Designing an antibody Fv against 5-hydroxyisourate hydrolase

The target is 5-hydroxyisourate hydrolase from Pseudomonadota: MAGITTHVLDLANGRPMAGVRIELFDLGTTPPTLLAQALSNADGRTDEPMLAAQAARPGDFELRFAVGEHFKDSNALAEVVPVRFTVFDPTQHYHVPLLCSPWCFSTYRGS

The starting Fv, numbered sequentially along each chain, is: VH: QVQLVQSGAEVKKPGSSVKVSCKASGGSLSNSVIHWVRQAPGQGLEWMGEIFFKTGFKDYNQRFKGRVTITADESTSTAYMELSSLRSEDTAVYYCARRENGPTWFFILIWGQGTLVTVSS VL: DIVMTQTPLSLSVTPGQPASISCRSSQSLLNYYGYNTLHWYLQKPGQSPQLLIYEASNRFSGVPDRFSGSGSGTDFTLKISRVEAEDVGVYYCMQAKNFRLTFGQGTKLEIK

The predicted pose of the binder on its target:
Amino acid sequence: MAGITTHVLDLANGRPMAGVRIELFDLGTTPPTLLAQALSNADGRTDEPMLAAQAARPGDFELRFAVGEHFKDSNALAEVVPVRFTVFDPTQHYHVPLLCSPWCFSTYRGS
Amino acid sequence: QVQLVQSGAEVKKPGSSVKVSCKASGGSLSNSVIHWVRQAPGQGLEWMGEIFFKTGFKDYNQRFKGRVTITADESTSTAYMELSSLRSEDTAVYYCARRENGPTWFFILIWGQGTLVTVSS
Amino acid sequence: DIVMTQTPLSLSVTPGQPASISCRSSQSLLNYYGYNTLHWYLQKPGQSPQLLIYEASNRFSGVPDRFSGSGSGTDFTLKISRVEAEDVGVYYCMQAKNFRLTFGQGTKLEIK
């Protein structure tokens, strides 16, 4: 199923991160266009796709994850983590999770 | 240019509720994030919450969670802020304001004219 | 919350003289890309706030060049090189780093 989805995981505890503010931008415009906002749920996912299948299109996108308040230790690397990615084939599903800890984050493209 | 036009001043009794409207003139709010900010007499600005018209996503300042409800009607390009269980310290000018997404980050650019809400017994 | 502290809270300035307002945040306002998420507003008497400076140092369109912003991280300054009568009002700094906006207390500027 086409569209954009995400998942936020706490690397230190091996658990989903709930309550993370997430924003999705289309970088194909100047300035970038805000497409969606969400708070991650108890499973670390969003209740709706960040981009629905019927709105899928090729282009450059950015997810922004407000993870800073989830690491109460003030030594966190970043308050808001951006993840940029390209949709080449909009008929495919783009799952773009964030795996993070206070000092490290990683992402990948799933399907 | 889009302008934000708010409903008129209100006088309320303690314990009641107030609902302030904020309507776009000269444009649509369908892709807009509207913030609500209040200013008590002689005091500074305090953020209350926000709503994204397109998705209905909303977030609140924890100080107001449970008393504030922010809604949007995309068909009329109107945002609403309702504050319940009013107290005298809720006397303030209430502003709506539109988020502007710039090339690097965001800021607030367009403000409504403000709505004075007076809470008195 | 990110706490924003302005000094001074009040200024009385002779026309034509400079003014300087300081804003300090409880944490760095640099975002991941290295931009300062700090903005300056002027609220003239009886009016809504209006944007003067965005991202610490960029004048918004139509703002006179006697206004300038500087600073980075936690310490920011708004300067007016030559104060005019139309500059009276309350100046606010605002942070937008974490989507939950907070403002400084305001600095009231008056002409003496």

Every structure here is a computational prediction, and every outcome is calculated from the modelled interface rather than measured.

Variant 1. With VH F57W and VH N101F, predicted binding holds about level. The tryptophan keeps the old ring's contacts with target R21, Q37 and A38 but loses L39, while VH F101 reaches beyond target F25 to P31 and L34. Together, the larger side chains bring no clear benefit, so the starting Fv remains our working design.

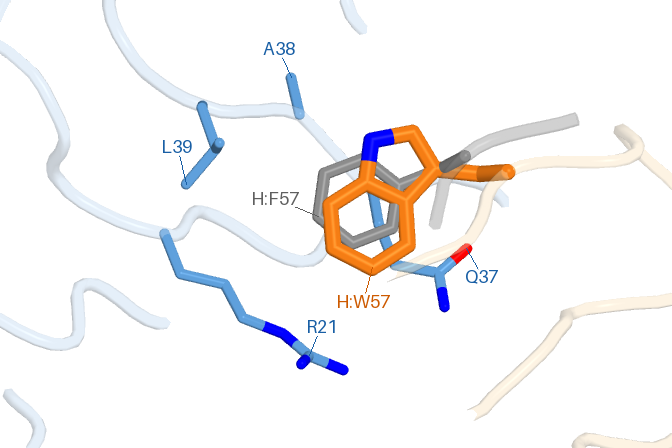
VH F57W beside target R21, Q37, A38 and L39, with the old side chain gray, the new one orange and the target blue. Dashes in these pictures mark polar contacts in a single prediction; a bond that most other predictions lack is treated as absent in the text.

Variant 2. VL K97R, compared with the working design, is predicted to preserve affinity. Lysine and arginine are both long and positive, and both rest against target E79 without forming a salt bridge. The lysine stays.

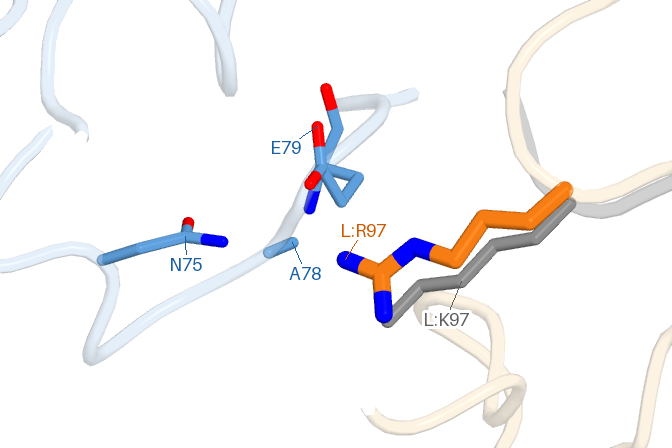
VL K97R near target N75, A78 and E79.

Variant 3. When you put VH F52E and VL F99L into the binder, predicted affinity falls sharply, and no reliable binding arrangement emerges. In the working design, VH F52 covers target L34, L35 and Q37, and VL F99 covers target R21, E23, A66 and V80. A charge beside leucines and a smaller hydrophobic side chain could each hurt. We keep both rings.

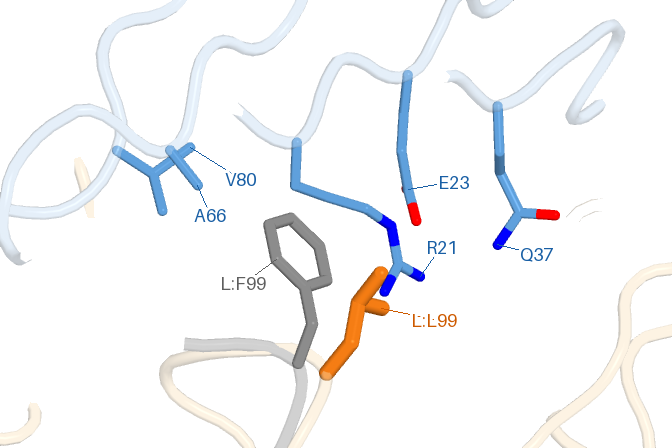
VL F99L, superimposed on the earlier pose, with target R21, E23, A66 and V80.

Variant 4. Next to the working design, the VH E50R variant is predicted to bind far worse. The glutamate forms a salt bridge with target R21, whereas the variant cannot be placed with confidence. Reversing the charge probably turns attraction into repulsion, and VH E50 stays.

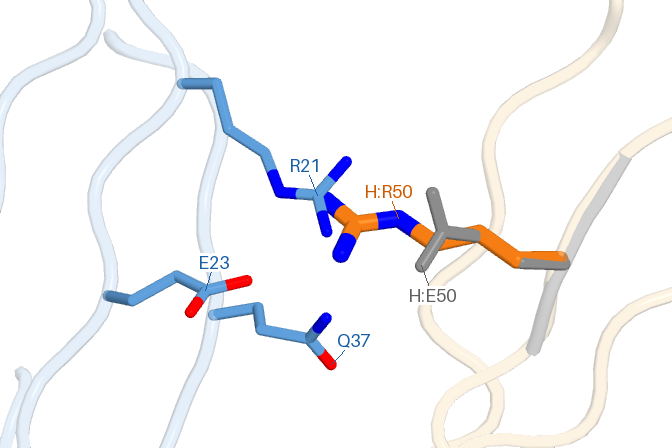
VH E50R, superimposed on the earlier pose, with target R21, E23 and Q37.

Variant 5. The VH K54P and VH W105S variant is a keeper, with better modelled binding. The lysine only grazes target L35, and the tryptophan lies against target R64 and V80; neither successor makes a lasting contact. Elsewhere, VH E50 gains a hydrogen bond to target Q37, and VH R99 no longer sits close to the similarly charged target R64. Removing bulk may let the loops settle, but we cannot credit either replacement alone. Both enter the working design.

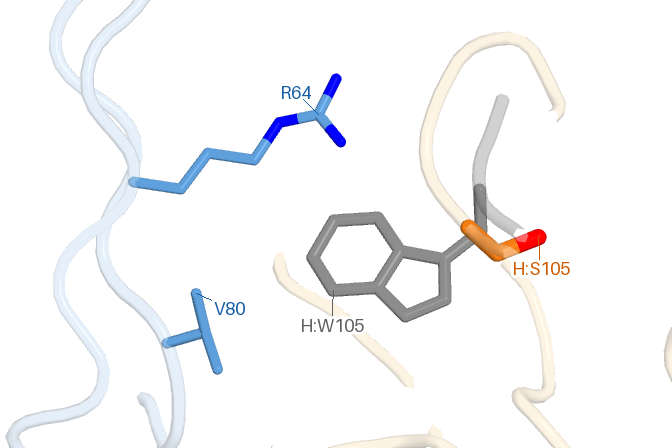
VH W105S beside target R64 and V80.

Variant 6. Computed binding with VH I108L is about unchanged, and we retain isoleucine. Neither side chain consistently touches the target. The bond from VH E50 to target Q37 disappears, as does the contact of VL F99 with target V80, which suggests that neither is decisive by itself.

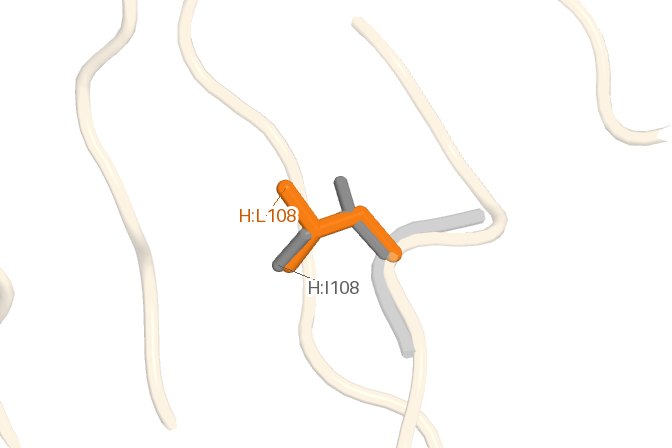
VH I108L, with no target residue near enough to draw.

Variant 7. VL T37D, compared with the working design, is predicted to enhance affinity, and we carry it forward. Neither threonine nor aspartate at this CDR-L1 position steadily engages the target, so the contacts do not explain the gain. An effect on loop shape or longer-range electrostatics is possible.

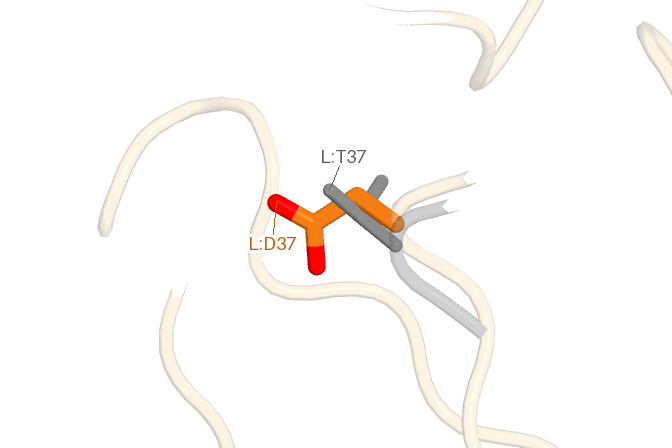
VL T37D, with no target residue in drawing range.

Variant 8. Put VH F57Q and VL Y32M into the binder, and expected affinity drops steeply. VH F57 spans target R21, Q37, A38 and L39, but glutamine reaches only Q37. The methionine keeps the tyrosine's contacts with target P82 and F105 and adds A78 and V81, while VL Y33 gains a hydrogen bond to target R64. These additions apparently cannot make up for losing one or both rings, so neither replacement stays.

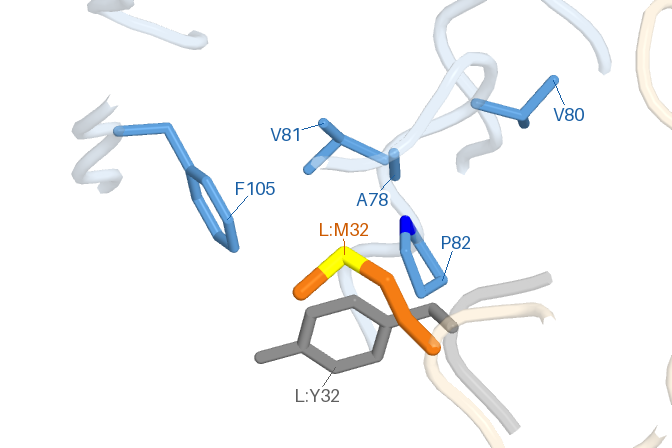
VL Y32M among target A78, V81, P82 and F105.

Variant 9. Next to the working design, the variant with VH S105D and VL F99M is predicted to bind much worse, with no dependable placement. The serine merely brushes target R64, whereas VL F99 lies across target R21, E23, A66 and V80. Trading that flat ring for flexible methionine seems the likelier cause, though the aspartate may contribute. We discard both.

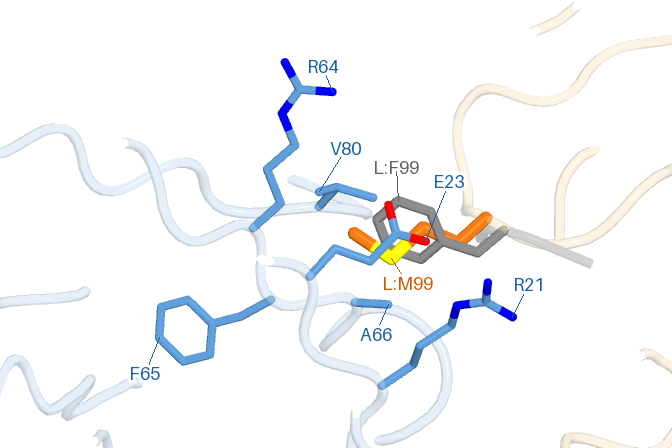
VL F99M with target R21, E23, R64, A66 and V80.

Variant 10. The VH F57Y and VL S28N variant is one to drop, as modelled binding worsens. Neither residue at VL 28 holds a target contact. The tyrosine keeps target R21, Q37 and L39 but loses A38. The salt bridge from VH D59 to target R21 also goes, along with the bond from VH E50 to target Q37. The added hydroxyl may disturb this closely fitted corner.

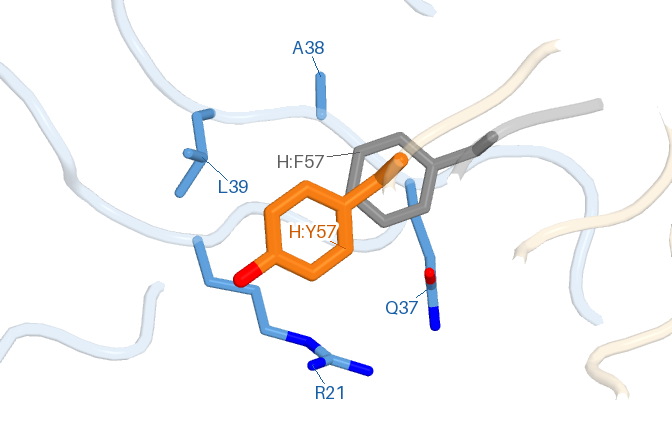
VH F57Y against target R21, Q37, A38 and L39.

Variant 11. With VH D59R and VL N98Y, predicted binding worsens greatly, and we take neither. The tyrosine meets target G68, E69 and E79, where asparagine only skims E69 and V80, and VL K97 gains a salt bridge to target E79. But VH 59 now places a positive charge beside target R21, its former salt-bridge partner. As in variant 4, repulsion there probably dominates.

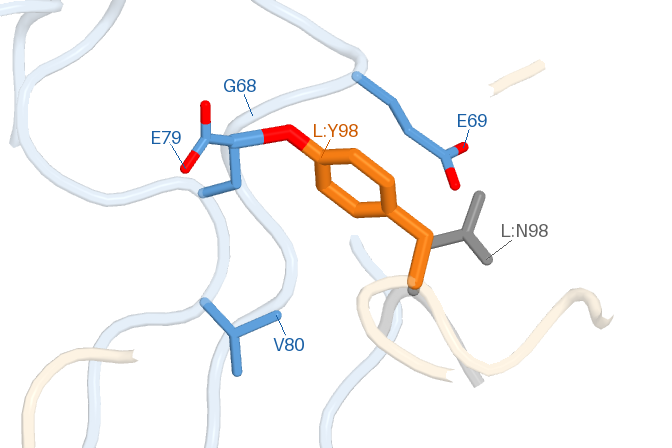
VL N98Y near target G68, E69, E79 and V80.

Variant 12. VH P103D with VL K97L is predicted to improve on the working design's affinity, and both are carried forward. The aspartate keeps proline's backbone hydrogen bond to target R64, and leucine, like lysine, leans on target E79. What is new is a hydrogen bond from VL Q27 to that glutamate. A negative charge in the vicinity of target R64 may also help, but the two replacements' effects cannot be separated.

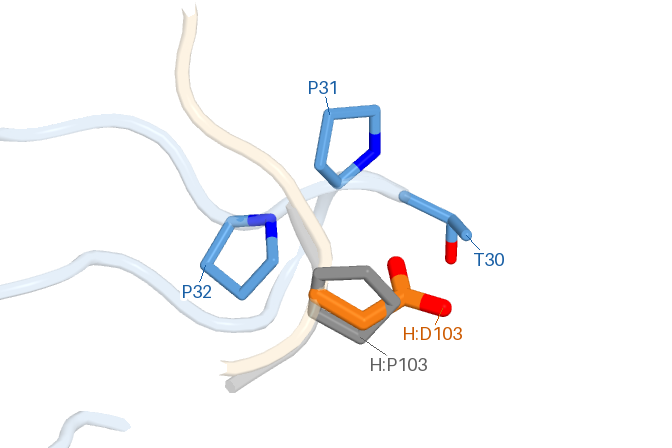
VH P103D near target T30, P31 and P32.

Variant 13. When you put VL F99K into the binder, computed affinity falls a long way. Lysine forms a salt bridge with target E23, but gives up the ring's contacts with target A66 and V80 and approaches the positive R64. One charge pair seems poor compensation for lost hydrophobic packing and added repulsion. Phenylalanine stays.

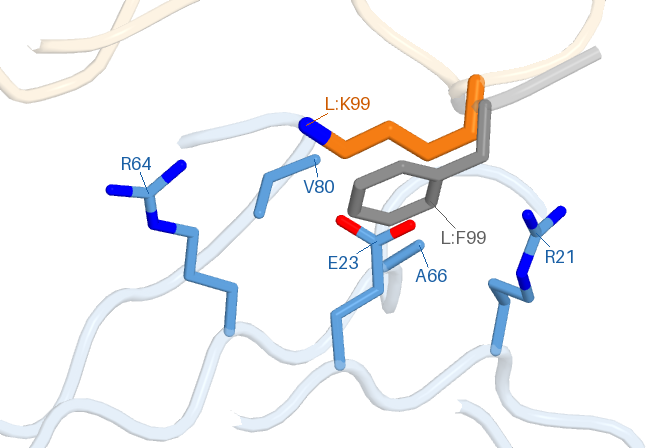
VL F99K among target R21, E23, R64, A66 and V80.

Variant 14. Beside the working design, the variant with VH N101W and VL Y33Q is expected to bind far worse, and its position on the target is uncertain. The asparagine lightly touches target F25, P31, P32 and L34, while the tyrosine hydrogen-bonds to target E62 and rests on P82. Since variant 1 tolerates a ring at VH 101, losing the tyrosine is a plausible cause, although tryptophan could simply be too large. We keep neither replacement.

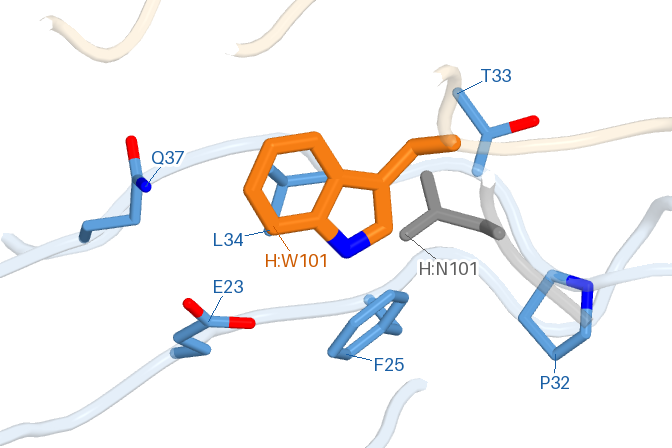
VH N101W, superimposed on the earlier pose, with target F25, P32 and L34.

Variant 15. The VH R99D and VH G102E variant is one to discard, with much weaker predicted binding and no convincing complex. The arginine pairs with target E23 despite lying near R21, and the glycine just grazes target P31 and P32. Aspartate would probably repel target E23, and glutamate may crowd or strain the loop.

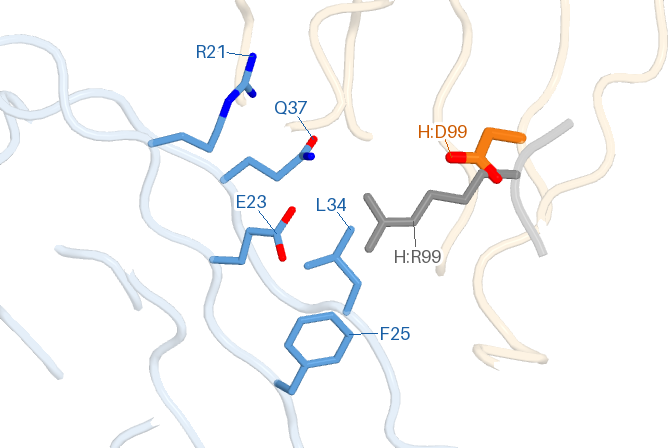
VH R99D with target R21, E23, F25, L34 and Q37.

Variant 16. Modelled binding with VH F57N worsens. Asparagine touches target Q37 and hydrogen-bonds to its backbone, but abandons the ring's contacts with target R21, A38 and L39, and VH E50 loses its bond to target Q37. Broad coverage appears to matter more here than a single polar bond, so phenylalanine remains.

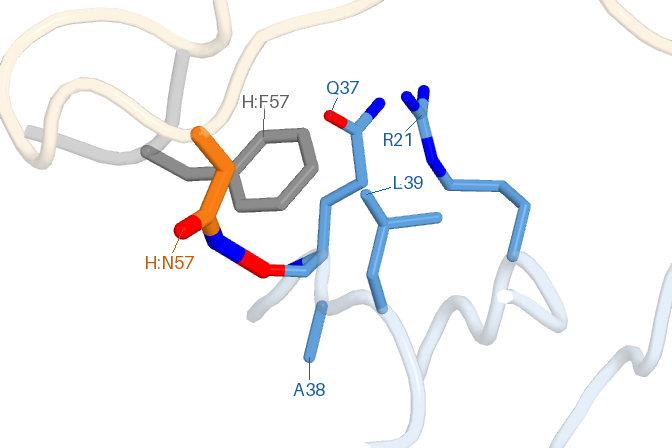
VH F57N beside target R21, Q37, A38 and L39.

The best design carries VH K54P, VH P103D, VH W105S, VL T37D and VL K97L. Its interface is confidently modelled, and it is predicted to bind far better than the starting Fv: VH: QVQLVQSGAEVKKPGSSVKVSCKASGGSLSNSVIHWVRQAPGQGLEWMGEIFFPTGFKDYNQRFKGRVTITADESTSTAYMELSSLRSEDTAVYYCARRENGDTSFFILIWGQGTLVTVSS VL: DIVMTQTPLSLSVTPGQPASISCRSSQSLLNYYGYNDLHWYLQKPGQSPQLLIYEASNRFSGVPDRFSGSGSGTDFTLKISRVEAEDVGVYYCMQALNFRLTFGQGTKLEIK

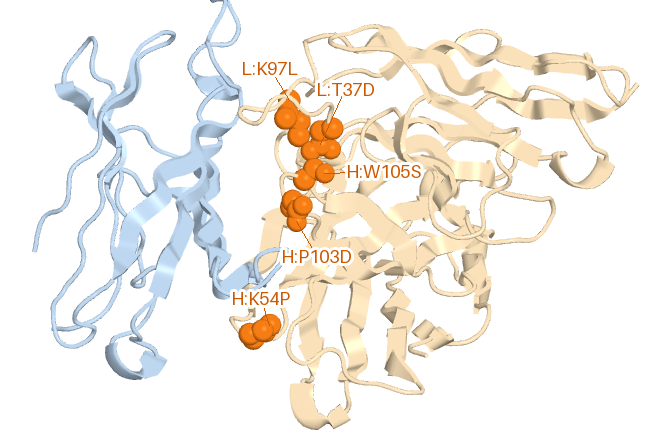
The final complex, target pale blue and binder pale orange, with side chains that differ from the start as orange spheres.

So what does this target want? The predictions favor matched charges, with acids at VH 50 and VH 59 for target R21 and arginine at VH 99 for target E23. Around them, they favor phenylalanines at VH 52 and VH 57 along the target strand from L34 to L39, another at VL 99 over target A66 and V80, and tyrosines at VL 32 and VL 33 beside target P82. Single replacements support the choices at VH 50, VH 57 and VL 99; the rest are inferred from pairs.

The predicted gains lie outside that core: aspartate at VL 37, a small serine at VH 105 together with proline at VH 54, and aspartate at VH 103 together with leucine at VL 97. The predictions argue against reversing the matched charges or trading the core rings for polar or flexible side chains, even when that offers a new hydrogen bond or salt bridge.